How can a nanobody grip a surface where small alanines and glycines lie beside larger hydrophobic side chains, bordered by acidic loops? That is the problem posed by this site on a bacterial SnoaL-like domain-containing protein, where a binder has to cover nonpolar helix faces while accommodating the charges around them. All structures and binding effects described here are inferred by computation, not observed.

The target sequence is MALDPQAIERMSADYTEAWNSGDPAKVASFYAPDAGIVINKGDPHMGTAAMQAMVAGFYAAVPDLELTCDGVLVAGDHAVFQWTFTGHDTETKNPLRVSGWEEWDLGPDLKVKASRGWFDAEDYARQIAGE

The starting nanobody is EVQLVESGGGLVQPGRSLTLSCAASGFTFDVFSLGWYRQAPGKQRELVALIEGSTTNYADSVKGRFTISRDNAKNSIYLQMNSLRPEDTALYYCAKFPAIGLDARNSKLLYWGQGTQVTVSS

Backbone model:
């Protein structure tokens, strides 16, 4: 069933703002309670508590994290949320600029039922190290 | 400053058990992934076990024999090593991942302890 693309674009802007609020619960609220995210083909972060912990992990690693929505591609109830984050690594203090996406399966209530996140892990590692 | 202090190594006979401990400090413990790695003489350091939140993963060589666990109240991870074999002899390291989404097989950026020696010998 096709969802309204403009509603998905508005939801994506709100999701970006939630990330920038620094509050893991606000970010997790965009997901259905039993939904989750897989990042770079890693182990899934499933359910509200795991989602909040995952988000808190990004904030702990990058205390000044700022997220920008670069675009949203919509195909029915499927979307790709394109993002860039900036900040500094908490340990090395090196500057970061990492781009990637989340591929979403959306419900009729615009909650994320599943997310598959992707970014260049080797590039992120090089930036952490200052290379 | 990230600090990881391993303990519990020793000399044991084949078929016996050991529990390794790693006490962590200097970072928000419960939101980072941690793991156990080992290095045998003349070999490269290899992943043994990984814990990400409540999810665990193991090297094929230790599956069914080793168990990783996490105690967030004590800022510690553990490695229960059962049915030890001579090929398990190595220096065992606790490690902290710097961020989410990094490849566990790329050990260049991990934060390391000094290691604890496990020797399995008759």
């Amino acid at each position: 069933m096709a969802l309204d693309p403009q509603a998905i674009e508005r939801m994506s802007a709100d999701y970006t703002e939630a990330w920038n609020s620094g509050d893991p619960a606000k970010v997790a609220s965009f997901y259905a309670p039993d939904a989750g995210i897989v990042i770079n083909k890693g182990d899934p972060h499933m359910g509200t508590a795991a989602m909040q912990a995952m988000v808190a992990g990004f904030y702990a690693a990058v205390p000044d994290l700022e997220l920008t929505c670069d675009g949203v591609l919509v195909a029915g109830d499927h979307a790709v949320f394109q993002w860039t984050f900036t900040g500094h690594d908490t340990e090395t203090k090196n500057p970061l600029r990492v781009s990637g996406w989340e591929e979403w399966d959306l419900g009729p209530d615009l909650k994320v039922k599943a997310s598959r996140g992707w970014f260049d892990a080797e590039d992120y590692a090089r930036q952490i190290a200052g290379e | 400053e990230v600090q990881l202090v391993e303990s519990g190594g020793g000399l044991v006979q084949p078929g016996r058990s050991l529990t390794l401990s790693c006490a962590a400090s200097g970072f928000t413990f419960d939101v980072f992934s941690l793991g156990w790695y080992r290095q045998a003489p003349g070999k490269q350091r290899e992943l043994v076990a990984l814990i990400e939140g409540s999810t665990t993963n193991y090297a094929d060589s230790v599956k069914g024999r080793f168990t990783i666990s996490r105690d967030n109240a004590k800022n510690s991870i553990y490695l229960q090593m059962n049915s030890l074999r001579p090929e398990d002899t190595a220096l065992y390291y606790c490690a902290k991942f710097p961020a989410i989404g990094l490849d566990a097989r790329n050990s260049k950026l991990l934060y390391w302890g000094q290691g604890t020696q496990v020797t399995v010998s008759s």

Residues are numbered sequentially along each chain, not by an antibody scheme. Each trial makes a mutation in the template, meaning the best binder so far, and is compared with it.

Would you keep or drop L102→N, which replaces a CDR3 leucine resting against the target's A121 and Y124?

Drop it; predicted binding suffers badly. The variant has no reliable modelled position on the target, so its contacts cannot be described. Asparagine is close to leucine in size but polar, and it probably gives up favorable contact with water for little return on this nonpolar patch.

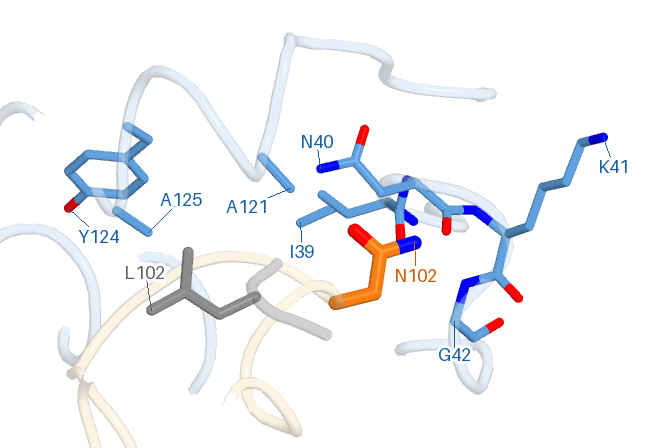
L102→N is laid onto the template's pose near target N40, A121 and Y124, with the old side chain gray, the new one orange and target residues blue. Dashes in these pictures mark polar contacts in a single prediction; the text follows the consensus of the predictions, so the two can differ.

I only have budget for variants that improve binding. Does A99→Y qualify, at a CDR3 alanine that touches the target's Y124?

It doesn't; computed binding falls sharply. No dependable arrangement of the complex emerges. The likely reason is space, since a gap that suits a methyl group may be unable to take an aromatic ring without displacing the loop.

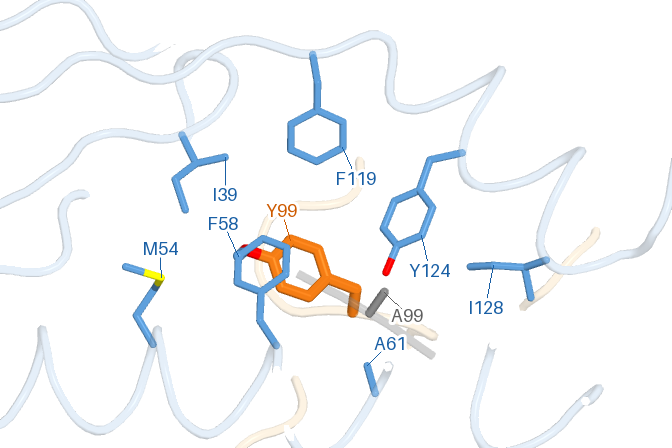
A99→Y is shown with target F58, F119, Y124 and I128.

What is the effect on affinity of G53→Y, at a CDR2 glycine with no consistent contact with the target?

Predicted affinity increases, and this variant becomes the template. The tyrosine lies against the target's A49, A50 and A53. These short side chains leave an open, nonpolar stretch of helix, and the ring probably helps by covering a surface that glycine cannot reach.

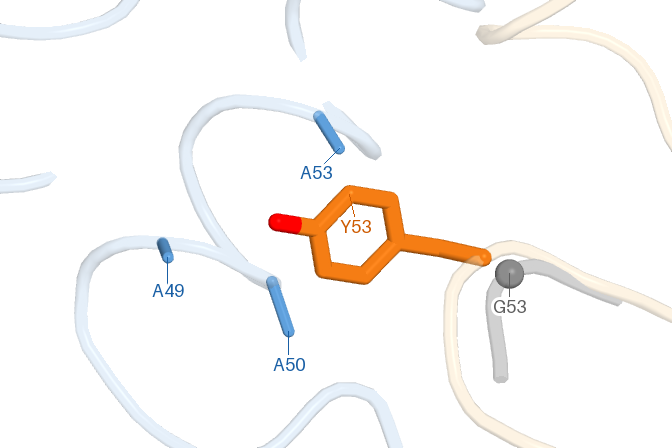
G53→Y is shown with target A49, A50 and A53.

Can you tell me whether I100→Y affects binding, given that this CDR3 isoleucine sits against the target's M54, G57 and F58?

It seems to: modelled binding weakens greatly, so isoleucine stays. The tyrosine only grazes target M54 and F58. Its neighbors suffer too, as binder A99 leaves target Y124 and binder G101 loses its backbone hydrogen bond to target N40. The long, rigid ring appears to fit poorly and shift this part of the loop.

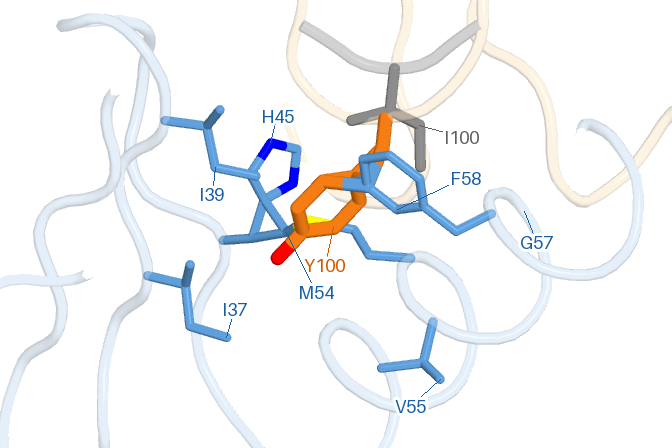
I100→Y is shown with target I39, M54, G57 and F58.

Should L109→I be kept or dropped, where the template's CDR3 leucine contacts the target's A125 and I128?

Drop it; binding is predicted to be much weaker. The isoleucine makes no lasting contact, and although binder L102 gains target A125, binder I100 loses target M54. The two side chains are isomers, which points to shape: isoleucine branches next to the backbone, whereas leucine carries its bulk farther out, where it can presumably meet the helix.

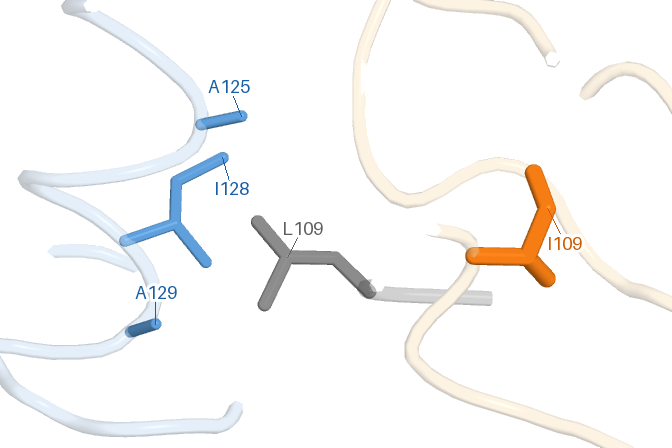
L109→I is shown with target A125, I128 and A129.

If I can only afford improvements, does G101→S qualify, at a CDR3 glycine whose backbone forms a hydrogen bond with the target's N40?

It doesn't; expected binding goes far down. The binder can no longer be placed on the target with confidence. Glycine allows close approach and unusual backbone angles, and serine may interfere with either.

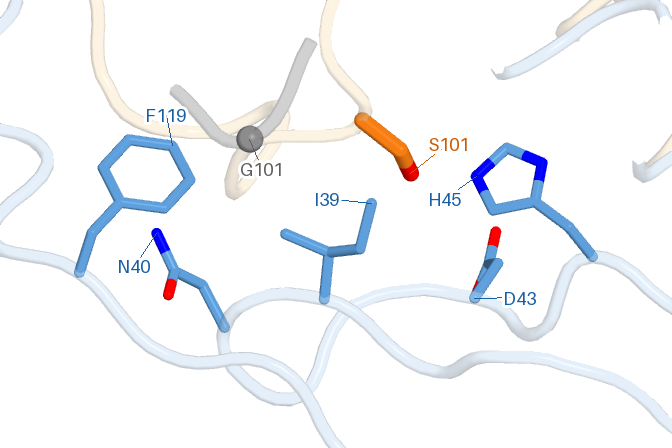
G101→S is shown with target I39, N40 and F119.

How does affinity respond to L109→Y, which puts an aromatic ring in place of the leucine on the target's A125 and I128?

Computed affinity rises, and Y109 joins Y53 in the template. The tyrosine no longer touches target I128 but spreads across A125, R126, A129 and E131, with a hydrogen bond to E131. Binder L102 also picks up target A125. Broader coverage of the helix end plausibly explains the gain, though this trial alone cannot separate the ring's contribution from the hydroxyl's.

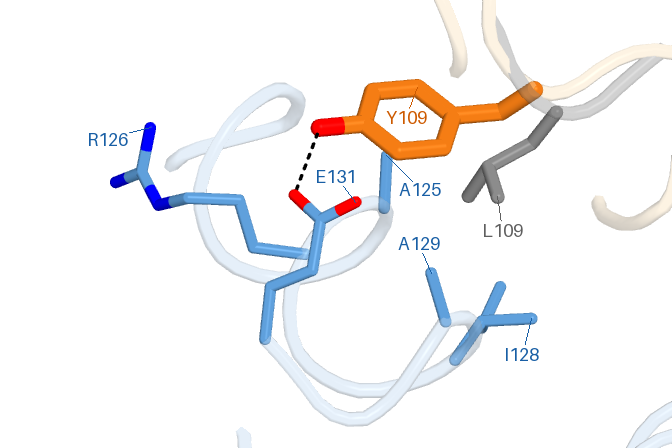
L109→Y is shown with target A125, R126, I128, A129 and E131.

Does S33→P affect binding, when this CDR1 serine makes no stable contact with the target?

It seems to: predicted binding improves, and the template takes on P33. Proline makes no stable contact either. Elsewhere, binder E52 moves away from the like charge of target D43 and settles against target H45, while binder I100 loses target M54. The benefit is presumably indirect, with proline restricting the backbone in a way that eases the repulsion between the acids.

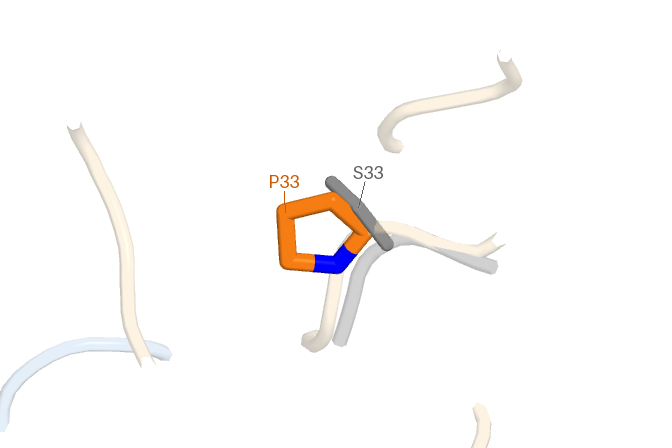
S33→P is shown with no target residue near enough to draw.

Would you keep or drop P98→L, at a CDR3 proline lying against the target's I128?

Drop it; modelled binding suffers heavily. Leucine still touches I128, but contacts shift around it. Binder Y53, A99 and L102 gain target H45, A125 and E122 respectively, while binder V2, V31 and F32 lose target E91, A56 and A60. Proline's rigidity may hold CDR3 in a shape that lets CDR1 and the framework sit well on the target too.

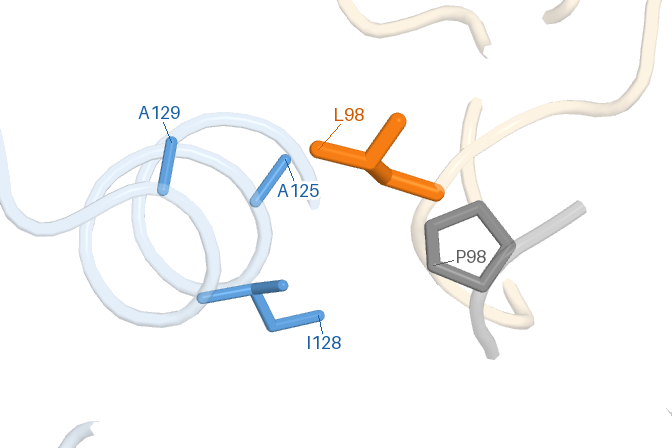
P98→L is shown with target A125, I128 and A129.

With a budget only for stronger binders, does T28→N qualify, at a CDR1 threonine that just brushes the target's A60?

It doesn't; predicted binding is essentially flat, and the template keeps threonine. Asparagine has the same marginal contact with A60. Exchanging small polar residues at the rim probably changes little that is buried.

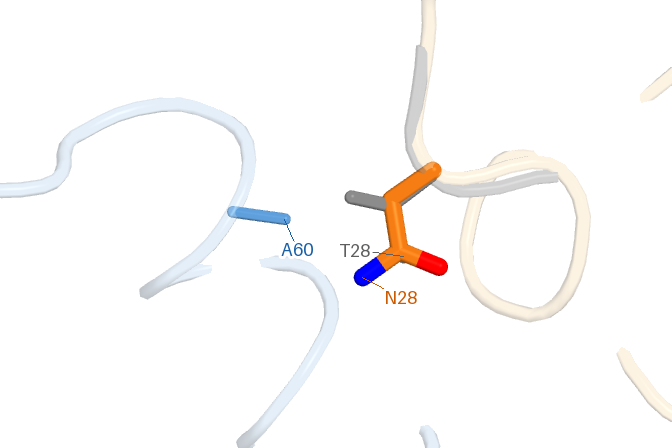
T28→N is shown with target A60.

What does I100→R do to affinity, now that the template's isoleucine rests on the target's G57 and F58?

Predicted affinity decreases, so the mutation is left out. Arginine lies along target M54, G57 and F58 and forms hydrogen bonds to the backbone of target A53 and M54, while binder L102 loses target A125. The added bonds may not repay the cost of taking a charged group out of water and into largely nonpolar surroundings.

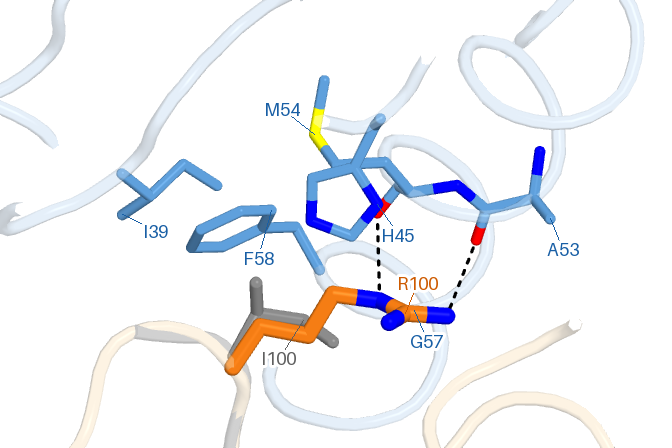
I100→R is shown with target A53, M54, G57 and F58.

Is binding affected by Y109→F, where the tyrosine covers the target's A125, R126, A129 and E131 and forms a hydrogen bond with E131?

It doesn't appear to be; computed binding is about level, and Y109 stays. Phenylalanine covers the same residues without the hydrogen bond. This suggests that the ring supplies most of the benefit, perhaps because water serves the glutamate about as well as the hydroxyl does.

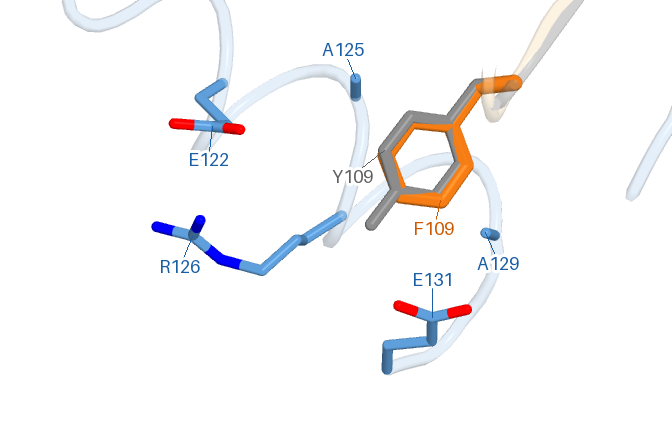
Y109→F is shown with target A125, R126, A129 and E131.

Is N106→R one to keep or drop, given that this CDR3 asparagine shares a hydrogen bond with the target's E122?

Either way; predicted binding hardly shifts, and the template retains asparagine. Arginine forms a salt bridge with the same glutamate. Screening by water and the cost of ordering a long side chain may cancel the extra attraction.

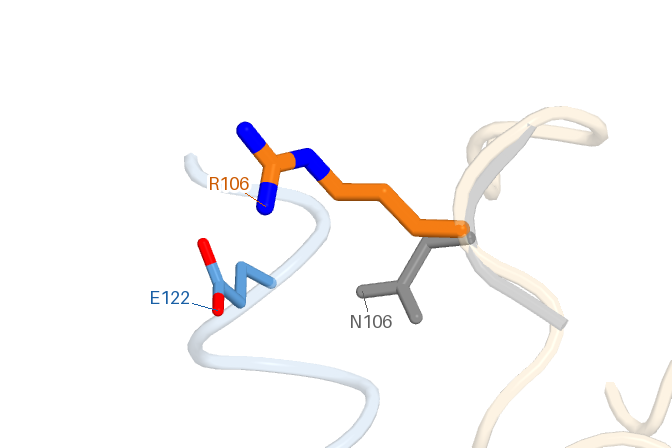
N106→R is shown with target E122.

If only gains in binding are worth paying for, does Y109→V qualify, replacing the ring that spans the target's A125, R126, A129 and E131?

It doesn't; modelled binding drops steeply. Valine holds no regular contact with the target. Binder I100 regains target M54, but binder E52, T55 and L102 come away from target H45, D43 and A125 respectively. Like isoleucine, valine branches beside the backbone and probably lacks the reach this position needs.

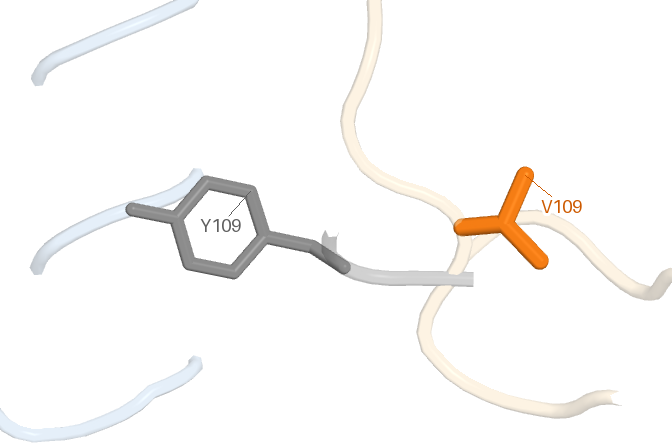
Y109→V is shown with the template laid onto the variant's pose and no target residue close enough to draw.

How would you evaluate the effect on affinity of L102→D, at the leucine now touching the target's A121, Y124 and A125?

Expected affinity decreases greatly, and leucine remains. The prediction yields no trustworthy bound structure. Repulsion from nearby target E122 could contribute, but neutral asparagine also fares very poorly here, so loss of hydrophobic contact is the simpler explanation for both.

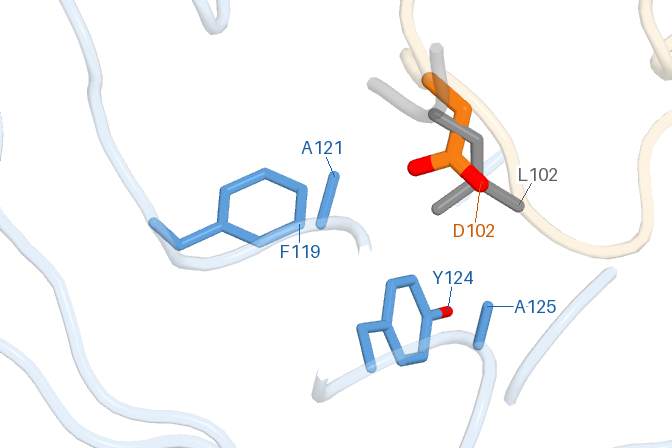
L102→D is shown with target F119, A121, Y124 and A125.

Can you tell me whether G101→A affects binding, as it adds a methyl group to the glycine whose backbone bonds with the target's N40?

It seems to: predicted binding weakens, and glycine is retained. Alanine preserves that hydrogen bond and adds contact with target I39 and F119, so the contacts do not explain the loss. Together with the larger setback from serine, it suggests that even a small side chain strains or crowds the loop.

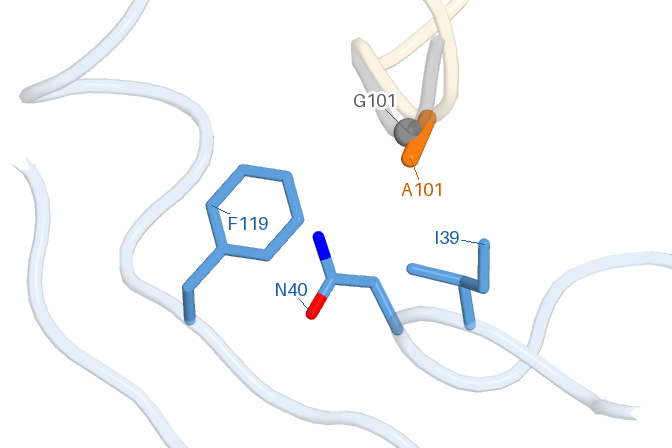
G101→A is shown with target I39, N40 and F119.

Which design is best overall?

It is the template carrying S33→P, G53→Y and L109→Y. It is predicted to bind far better than the starting nanobody, and its interface is modelled with confidence.

Its sequence is EVQLVESGGGLVQPGRSLTLSCAASGFTFDVFPLGWYRQAPGKQRELVALIEYSTTNYADSVKGRFTISRDNAKNSIYLQMNSLRPEDTALYYCAKFPAIGLDARNSKYLYWGQGTQVTVSS

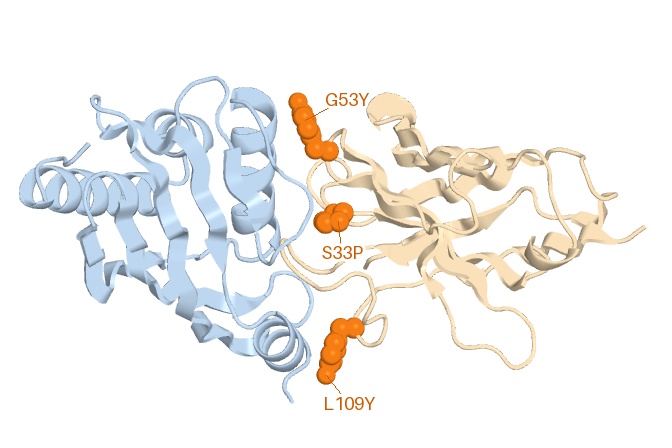
The whole final complex is shown with the target pale blue, the binder pale orange and side chains that differ from the start as orange spheres.

What does this target want from a binder?

The predictions favor a closely fitted, nonpolar CDR3 core: binder P98 on target I128, a small A99 on target Y124, I100 on target G57 and F58, G101 with its backbone bonded to target N40, and a hydrophobic L102 on target A121, Y124 and A125. Around that core, they favor aromatic rings on the alanine-rich helix faces, with tyrosine at binder position 53 and tyrosine or phenylalanine at 109. Proline at binder position 33 seems to help indirectly.

The polar exchanges tried at binder positions 28 and 106 are tolerated without gain, and an extra hydrogen bond or salt bridge is no assurance of better predicted binding. The changes to avoid in the binder are leucine for the proline at 98, a bulky ring at 99 or 100, arginine at 100, even a small side chain at 101, a polar or acidic residue at 102, and isoleucine or valine at 109.